Variants of a nanobody against DNA-binding protein DRN27_05060

The target, DNA-binding protein DRN27_05060 or a domain of it: MDEELEKLRKKRIQELQQEEQLQQSMEGQEEQQKQFEEQKKMILRSVLTPKARERLNNIKLARPNICDEIENQLIMLAQSGRLNQKIDDDQLRQLLQRIIPKKRDININIKRR

The starting nanobody: EVQLVESGGGLVQPGGSLTLSCAASGFSVSDYDMAWYRQAPGKKRELVAGIAFPNILLYADSVKGRFTISRDNAKNSVYLQMNSLRAEDTAVYYCAASLVPDLREENYLYWGQGTLVTVSS

This is the structural model for those sequences.
């Protein structure tokens, strides 16, 4: 009679242990992601003027996918070690303008008839 | 047809100056990444200076403060002002253009024929 209760107890203990391991793994992934985002912020702060950073933050609210794309390009440029000076607001605006109309070009770069 | 034509190379004494020119045709220098590379005998080609779109200036550490890259959109030309030249600056200098925003040499699709700079006492 009580063998069924003991089996259910053991199974429940196993389930709680599996849930705890999954919880700990998810918390580790969240902490890694938080550290990565903080690192990105620090890099962007070092390569953008305050006005350029403000523009990027405003666009992130409305168009996060475009903002992520430009942030990745800026980080790659910063990590090259060859930047001479910070990227200003006008430079950032022109980069954003080139990205936004990506797929609507009659004669984009390469071949023509 | 895309063409890049370098000029201005020559023999110069240490501490001297030279200005290299790169005249471009078939595209606008303001729309693409433009760069100067150099290759010394027995060495790999290396980036010296660049202008990434729209006007972001890039320099190798070995030339910062001595070399200045500039662009004249009206003449569709790129320049490299080289000051305080040293023997280790001796190389063939190449003008290059990239159609993609990337600093890697293999992504530069168009190259000039090169101009020789010799720095010798």
């Amino acid at each position: 009679m009580d063998e069924e209760l003991e089996k259910l107890r053991k199974k429940r203990i196993q389930e709680l242990q599996q849930e705890e391991q999954l919880q700990q793994s998810m918390e580790g992934q969240e902490e890694q992601q938080k550290q990565f985002e903080e690192q990105k912020k620090m890099i962007l702060r070092s390569v953008l003027t305050p006005k350029a950073r403000e523009r990027l933050n405003n666009i992130k609210l409305a168009r996060p996918n475009i903002c992520d794309e430009i942030e990745n390009q800026l980080i790659m440029l910063a990590q090259s070690g060859r930047l001479n000076q910070k990227i200003d607001d006008d430079q950032l605006r022109q980069l954003l303008q080139r990205i936004i109309p990506k797929k609507r070009d009659i004669n984009i770069n390469i071949k023509r008839r | 047809e895309v063409q890049l034509v370098e000029s201005g190379g020559g023999l110069v004494q240490p501490g001297g100056s030279l200005t290299l020119s790169c005249a471009a045709s078939g595209f606008s220098v303001s729309d693409y990444d433009m760069a100067w590379y150099r290759q010394a005998p027995g060495k790999k080609r290396e980036l010296v200076a660049g202008i990434a779109f729209p006007n972001i200036l890039l320099y190798a550490d070995s030339v910062k403060g001595r070399f200045t890259i500039s662009r004249d959109n009206a003449k569709n030309s790129v320049y490299l002002q080289m000051n305080s030249l040293r023997a280790e600056d001796t190389a063939v200098y190449y003008c290059a253009a990239s159609l993609v925003p990337d600093l890697r040499e293999e992504n530069y699709l168009y190259w000039g024929q090169g101009t020789l700079v010799t720095v010798s006492s």

The site spans helical and loop residues of the target. The nanobody's CDR2 lies against target Leu77, the loop around Arg82 to Ile87, and the helix bearing Gln91, Gln94, Leu95 and Arg98. Numbering is sequential along each chain. All structures and binding effects here are computed, and none is measured. Each candidate adds mutations to the incumbent, the best binder so far, and is compared with it.

What happens to affinity when Asn55→His/Leu99→Asp is introduced into the binder? Asn55 hydrogen-bonds to and rests against target Gln91, while Leu99, in CDR3, has no steady partner.

Result: Predicted affinity falls. No reliable binding pose emerges. Disturbing the bond to target Gln91 may contribute, but either mutation could be responsible.

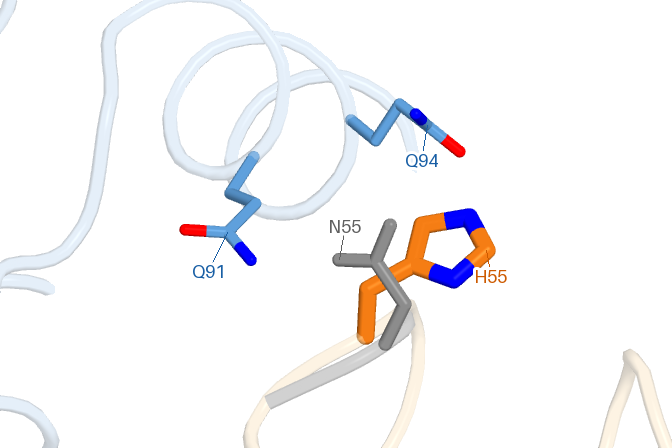
Asn55→His is overlaid near target Gln91 and Gln94, with the old side chain gray, the new one orange and target residues blue. Only one of the repeated predictions is pictured each time, with dashes for its possible hydrogen bonds; the discussion ignores those that don't recur across predictions.

Should Phe53→Thr/Asn55→Thr go into the affinity-maturation round? Both lie in CDR2, where Phe53 covers target Gln94, Leu95 and Arg98 and Asn55 bonds to target Gln91.

Result: No; it is predicted to undermine binding. The binder's placement becomes uncertain. Threonine probably cannot replace the broad surface of an aromatic ring, though the two mutations are not separated.

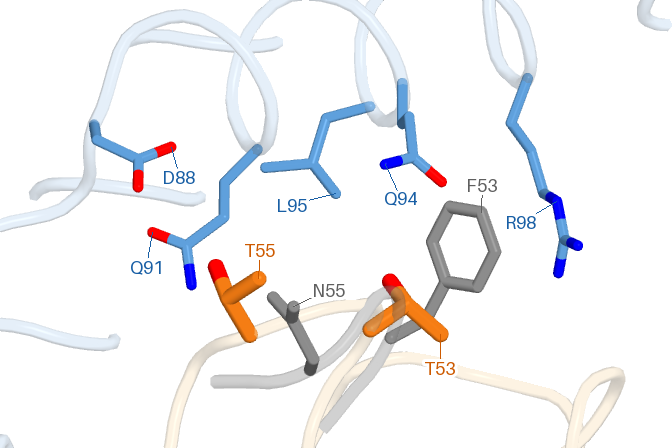
Phe53→Thr/Asn55→Thr is overlaid near target Gln91, Gln94, Leu95 and Arg98.

Would Leu58→Ala/Leu99→Arg/Pro101→Leu be considered an affinity-maturing change? Leu58, in CDR2, nestles against target Leu77, Arg82 and Leu83. The two CDR3 residues make no steady contact.

Result: No, predicted affinity stays about flat, and the incumbent remains. Ala58 keeps only target Arg82, while Leu101 reaches target Gln73 and Leu95. Arg99 makes a backbone hydrogen bond to target Arg98 but brings two positive charges together. Gains and losses may cancel.

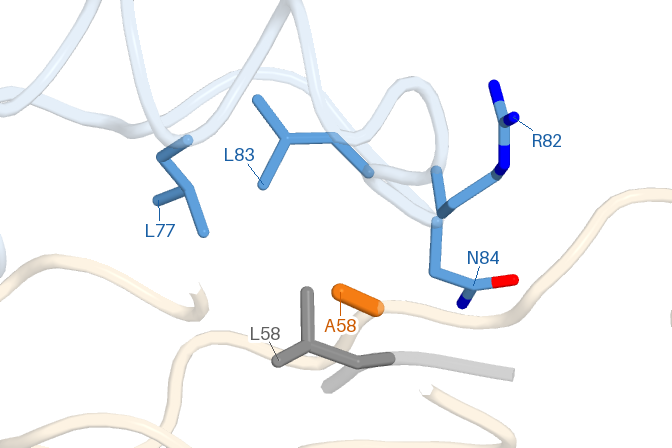
Leu58→Ala is shown with target Leu77, Arg82, Leu83 and Asn84.

What happens to affinity with Pro54→Ala/Leu58→Phe/Arg104→Ser? Pro54, in CDR2, sits against target Gln91, Gln94 and Leu95, and Leu58 against target Leu77, Arg82 and Leu83. Arg104, in CDR3, has no steady partner.

Result: Computed affinity falls. The complex has no dependable arrangement. Losing proline may loosen CDR2, or phenylalanine may crowd the target loop.

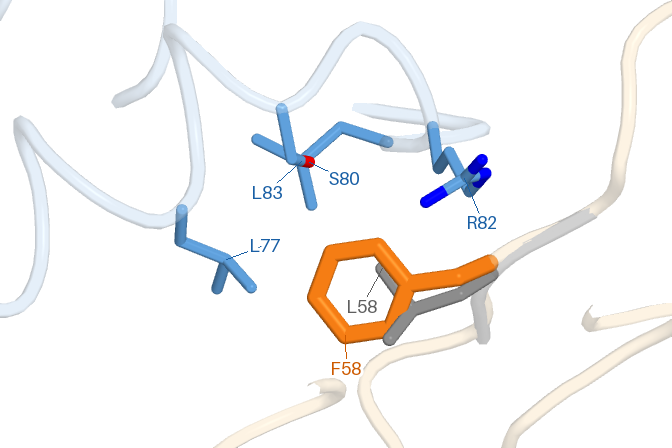
Leu58→Phe is overlaid near target Leu77, Ser80, Arg82 and Leu83.

Should Leu58→Ala/Val100→Glu go into the maturation round? Leu58 meets target Leu77, Arg82 and Leu83, whereas Val100, in CDR3, makes no lasting contact.

Result: No; it seems to undermine modelled binding. No clear pose is found. Alanine probably sacrifices nonpolar packing, this time without the CDR3 contacts that may have compensated earlier. Glutamate could also contribute.

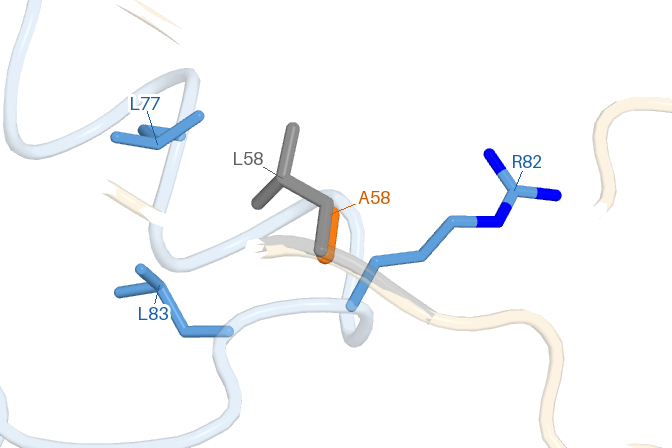
Leu58→Ala is overlaid near target Leu77, Arg82 and Leu83.

Would Ile56→Phe count as affinity-maturing? This CDR2 isoleucine rests on target Ile87.

Result: No, it erodes predicted affinity. The binder cannot be placed reliably. Both side chains are hydrophobic, so the likely problem is shape, with the rigid ring too bulky for this spot.

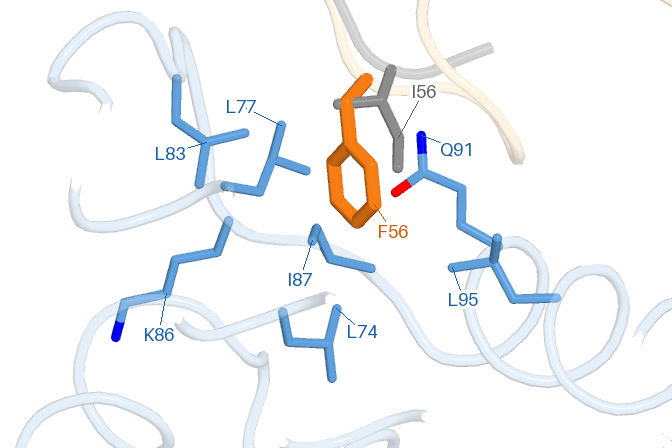
Ile56→Phe is overlaid among target Leu74, Leu77, Leu83, Ile87, Gln91 and Leu95.

How does affinity respond to Tyr32→Leu? This CDR1 tyrosine only grazes target Asn109.

Result: Predicted affinity falls. The pose becomes uncertain, which so faint a contact does not explain. The tyrosine may help support the binder's own loops.

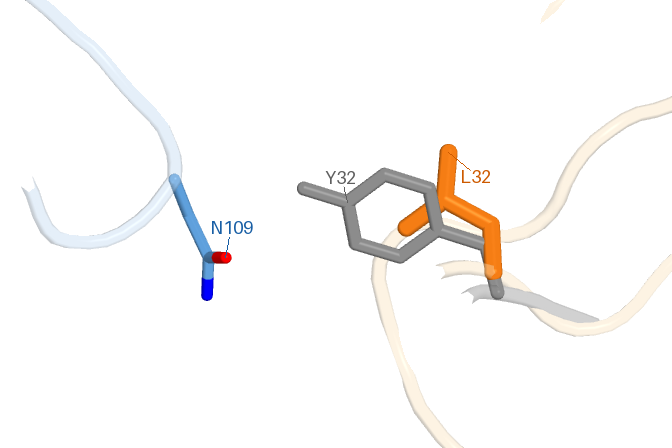
Tyr32→Leu is overlaid near target Asn109.

Should Leu57→Tyr/Leu99→Thr go into the maturation round? Leu57, in CDR2, shares a backbone-to-backbone hydrogen bond with target Asn84. Leu99 has no steady partner.

Result: No; binding is expected to weaken. No trustworthy pose results. Tyrosine could in principle keep a backbone bond, so the contacts leave the cause open.

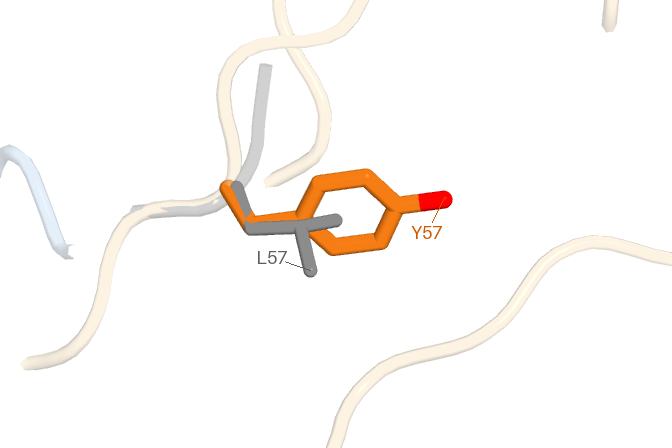
Leu57→Tyr is overlaid on the earlier pose, with no target residue close enough to draw.

Would Asp102→Leu be considered affinity-maturing? This CDR3 aspartate makes no steady contact with the target.

Result: Yes, predicted affinity improves greatly, and this candidate becomes the incumbent. Leu102 settles against target Gln73, and binder Ile56 gains contact with target Gln91. Leucine probably lets CDR3 lie against the helix without the cost of stripping water from a charged group.

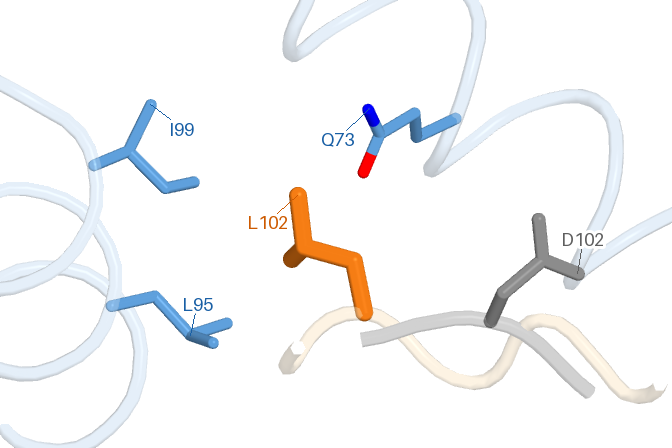
Asp102→Leu is shown with target Gln73, Leu95 and Ile99, the old binder overlaid on the new pose.

What happens to affinity when Arg104→Tyr is added? In the new incumbent, Arg104 brushes target Gln73.

Result: Modelled affinity falls. Tyr104 finds no steady partner. Losing so light a touch explains little, though arginine's charge may suit the nearby target Glu69.

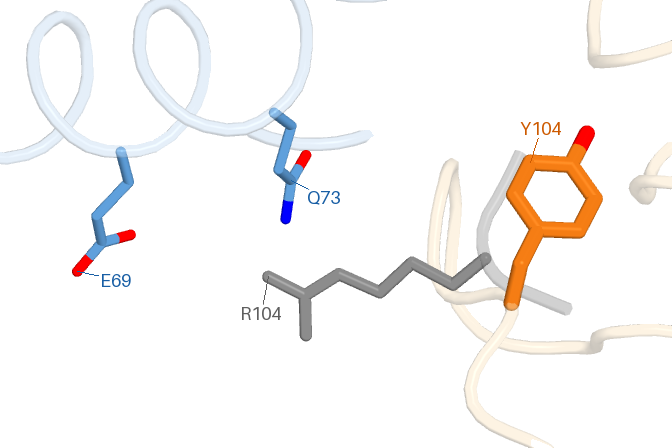
Arg104→Tyr is shown with target Glu69 and Gln73.

Should Asn55→Ser/Leu99→Lys/Pro101→Leu go into the maturation round? Asn55 bonds to and rests against target Gln91, Leu99 lacks a steady partner, and Pro101 now lies against target Leu95 and Arg98.

Result: No; it is predicted to undermine binding. Ser55 still hydrogen-bonds to target Gln91, but binder Ile56 loses contact there. Leu101 only skims target Gln73, Leu95 and Ile99, and Lys99 sits near target Arg98. Looser packing and charge repulsion are both plausible causes.

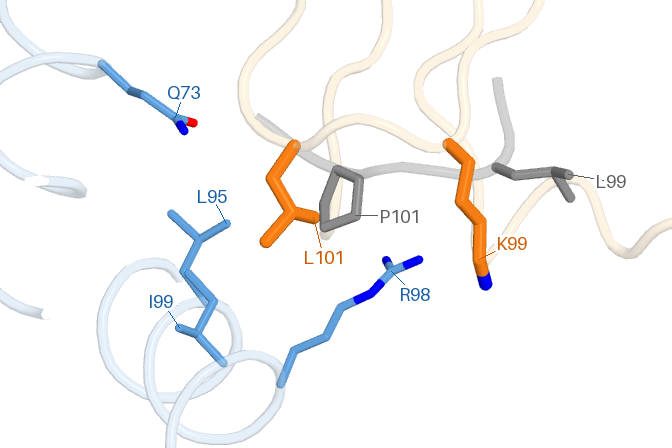
Leu99→Lys/Pro101→Leu is shown with target Gln73, Leu95, Arg98 and Ile99.

Would Leu103→Val count as affinity-maturing? This CDR3 leucine leans on target Leu77.

Result: No, it sharply erodes predicted affinity. Val103 touches target Met76 and Leu77, while binder Asn55 loses its packing against target Gln91. These contacts hardly explain so large a drop. The shorter, beta-branched valine may shift how the binder sits.

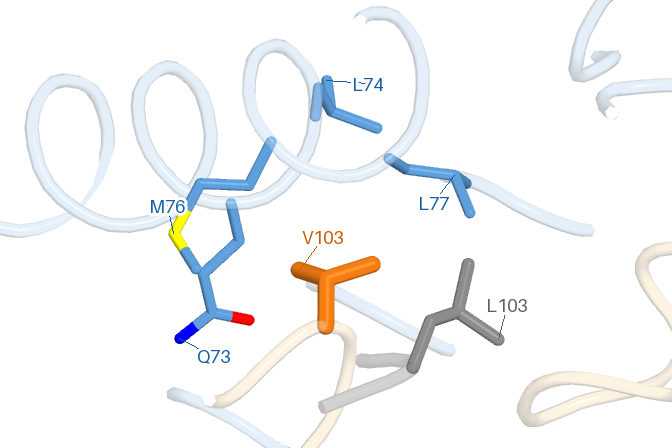
Leu103→Val is shown with target Gln73, Leu74, Met76 and Leu77.

What happens to affinity with Val100→Asp/Pro101→Gln/Tyr108→Ile? Of these CDR3 residues, only Pro101 has steady contacts, with target Leu95 and Arg98.

Result: Predicted affinity rises, and all three mutations join the incumbent. Asp100 and Ile108 have no steady partners, and Gln101 lightly touches target Gln73, Leu77, Leu95 and Arg98. Elsewhere, binder Asp33 gains a salt bridge to target Arg98, Pro54 gains contact with target Leu95, and Leu102 with target Met76, although Ile56 loses target Gln91. A resettling of the loops may explain the gain, which cannot be credited to any one mutation.

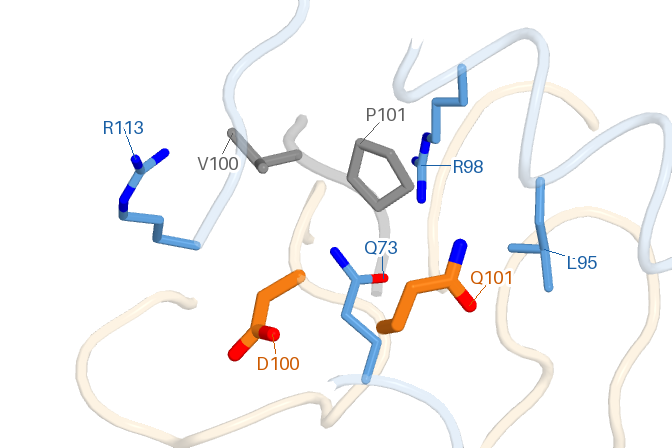
Val100→Asp/Pro101→Gln is shown with target Gln73, Leu95, Arg98 and Arg113, the old binder overlaid on the new pose.

Should Pro54→Ser/Tyr59→Phe go into the maturation round? Pro54 meets target Gln91, Gln94 and Leu95. Tyr59, also in CDR2, rests on target Asn84 and pairs backbones with target Arg82.

Result: No; computed binding weakens. Ser54 keeps only target Gln94, and Phe59 keeps its backbone bond but loses target Asn84. Binder Asn55 switches to a backbone bond with target Gln91. The lost packing seems to outweigh Ile56 regaining target Gln91 and Leu99 forming a backbone bond to target Arg98.

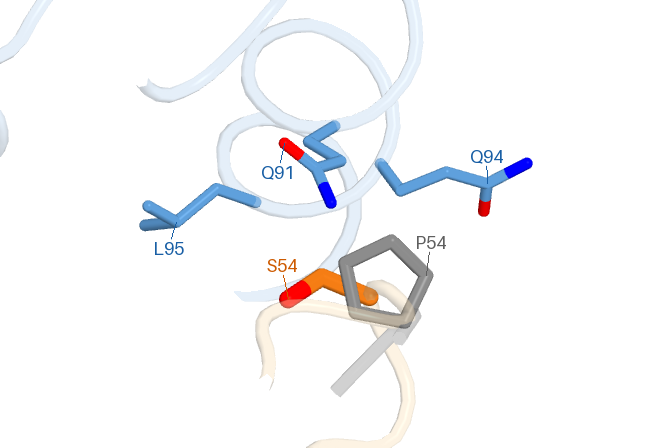
Pro54→Ser is shown with target Gln91, Gln94 and Leu95.

Would Pro54→Arg be considered affinity-maturing? The proline ring fits against target Gln91, Gln94 and Leu95.

Result: No, predicted affinity drops steeply. No convincing pose remains. A long, charged side chain probably fits poorly against this helix, and CDR2 also loses proline's rigidity.

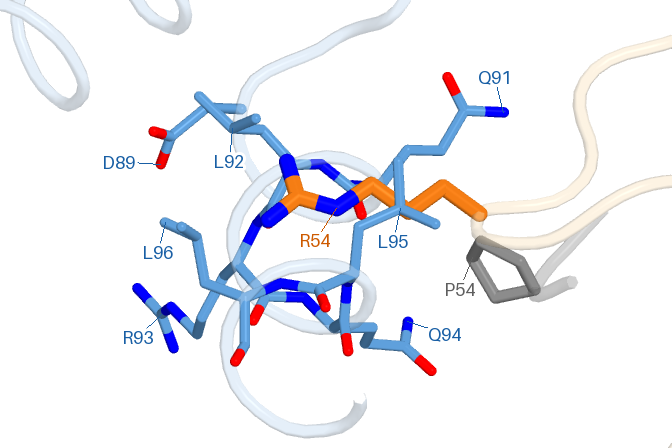
Pro54→Arg is overlaid near target Gln91, Leu92, Arg93, Gln94 and Leu95.

How does affinity respond to Gln101→Glu/Asn107→Trp? Gln101 brushes target Gln73, Leu77, Leu95 and Arg98, while Asn107, also in CDR3, has no steady partner.

Result: Modelled affinity falls sharply. The binding geometry becomes uncertain. A charge beside the target's leucines may be costly despite the nearby arginine, or the bulky tryptophan may distort CDR3.

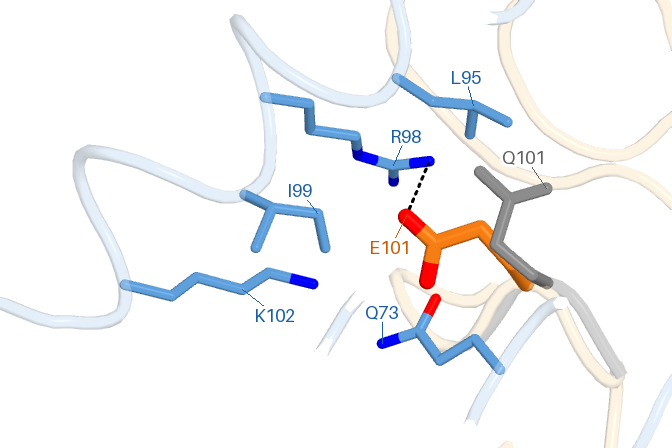
Gln101→Glu is shown with target Gln73, Leu95, Arg98, Ile99 and Lys102.

Should Tyr32→Asp/Pro54→Asn/Leu57→Tyr go into the maturation round? Tyr32 now grazes target Arg98, Pro54 meets target Gln91, Gln94 and Leu95, and Leu57 pairs backbones with target Asn84.

Result: No; it is predicted to undermine binding severely. The binder has no reliable placement. Losing proline is a plausible cause, consistent with the other candidates at position 54, but the other two positions also figure in earlier losses.

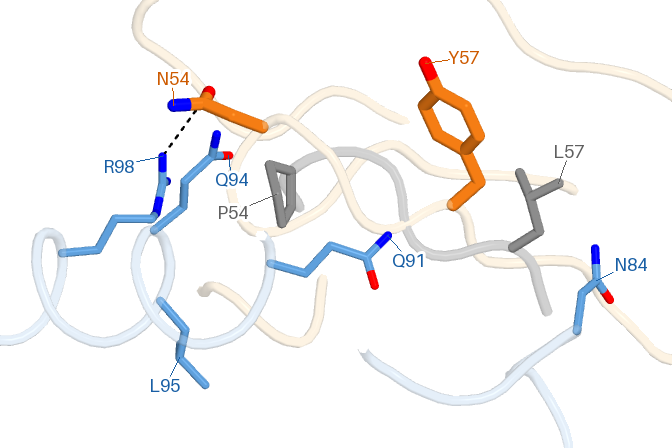
Pro54→Asn/Leu57→Tyr is shown with target Asn84, Gln91, Gln94, Leu95 and Arg98.

Would Leu99→His/Gln101→Leu count as affinity-maturing? Both residues make only glancing contacts, Leu99 with target Arg98, Lys111 and Arg112, and Gln101 with target Gln73, Leu77, Leu95 and Arg98.

Result: Yes, it is predicted to mature affinity, and both mutations are kept. Leu101 packs against target Leu77 and Leu95, while His99 just brushes target Arg98. Binder Ile56 regains target Gln91, although Asp31 loses its backbone bond to target Arg98 and Pro54 loses target Leu95. Hydrophobic packing by Leu101 is a likely contributor, but it is not isolated from the histidine. Leu101 also appears in a level candidate and a weaker one, with arginine and lysine respectively at position 99, so any benefit seems to depend on its neighbors.

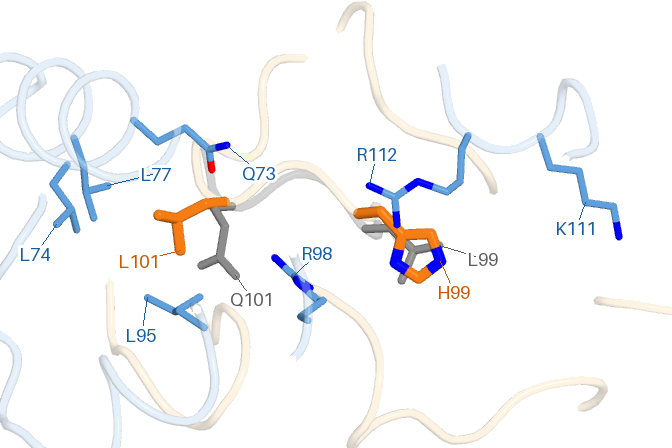
Leu99→His/Gln101→Leu is shown with target Gln73, Leu77, Leu95, Arg98, Lys111 and Arg112.

This candidate is the best overall and is predicted to bind far better than the starting nanobody. It differs from the start by Leu99→His/Val100→Asp/Pro101→Leu/Asp102→Leu/Tyr108→Ile, all in CDR3, and its interface is modelled with confidence.

Its sequence: EVQLVESGGGLVQPGGSLTLSCAASGFSVSDYDMAWYRQAPGKKRELVAGIAFPNILLYADSVKGRFTISRDNAKNSVYLQMNSLRAEDTAVYYCAASHDLLLREENILYWGQGTLVTVSS

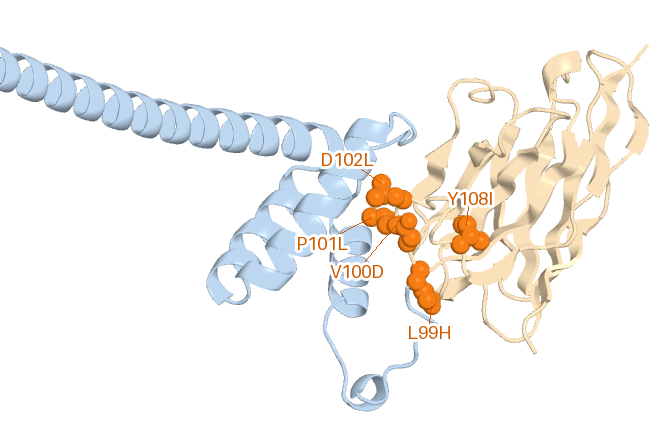
The whole final complex is shown with the target pale blue, the binder pale orange and side chains that differ from the start as orange spheres.

Against this target, the predictions favor an intact CDR2. That means aromatic Phe53 and compact Pro54 against the target helix around Gln94, polar Asn55 bonding to target Gln91, and aliphatic Ile56 and Leu58 against target Ile87, Leu77 and Leu83. Around this core, binder Tyr59 and framework Lys64 hydrogen-bond to the target backbone at Arg82 and Gly81, framework Leu47 rests on target Arg82, and binder Asp33 offers target Arg98 a negative charge.

In CDR3, the predictions favor leucines facing target Met76, Leu77 and Leu95. The case is clearest at binder position 102 and depends on context at 101, while position 103 strongly prefers leucine to valine. Single mutations also argue against arginine at binder position 54, phenylalanine at 56, leucine at 32 and tyrosine at 104. Combined mutations suggest, less firmly, avoiding replacements for Phe53 or Asn55, resizing Leu58, glutamate at 101, and a positive charge at 99 beside target Arg98.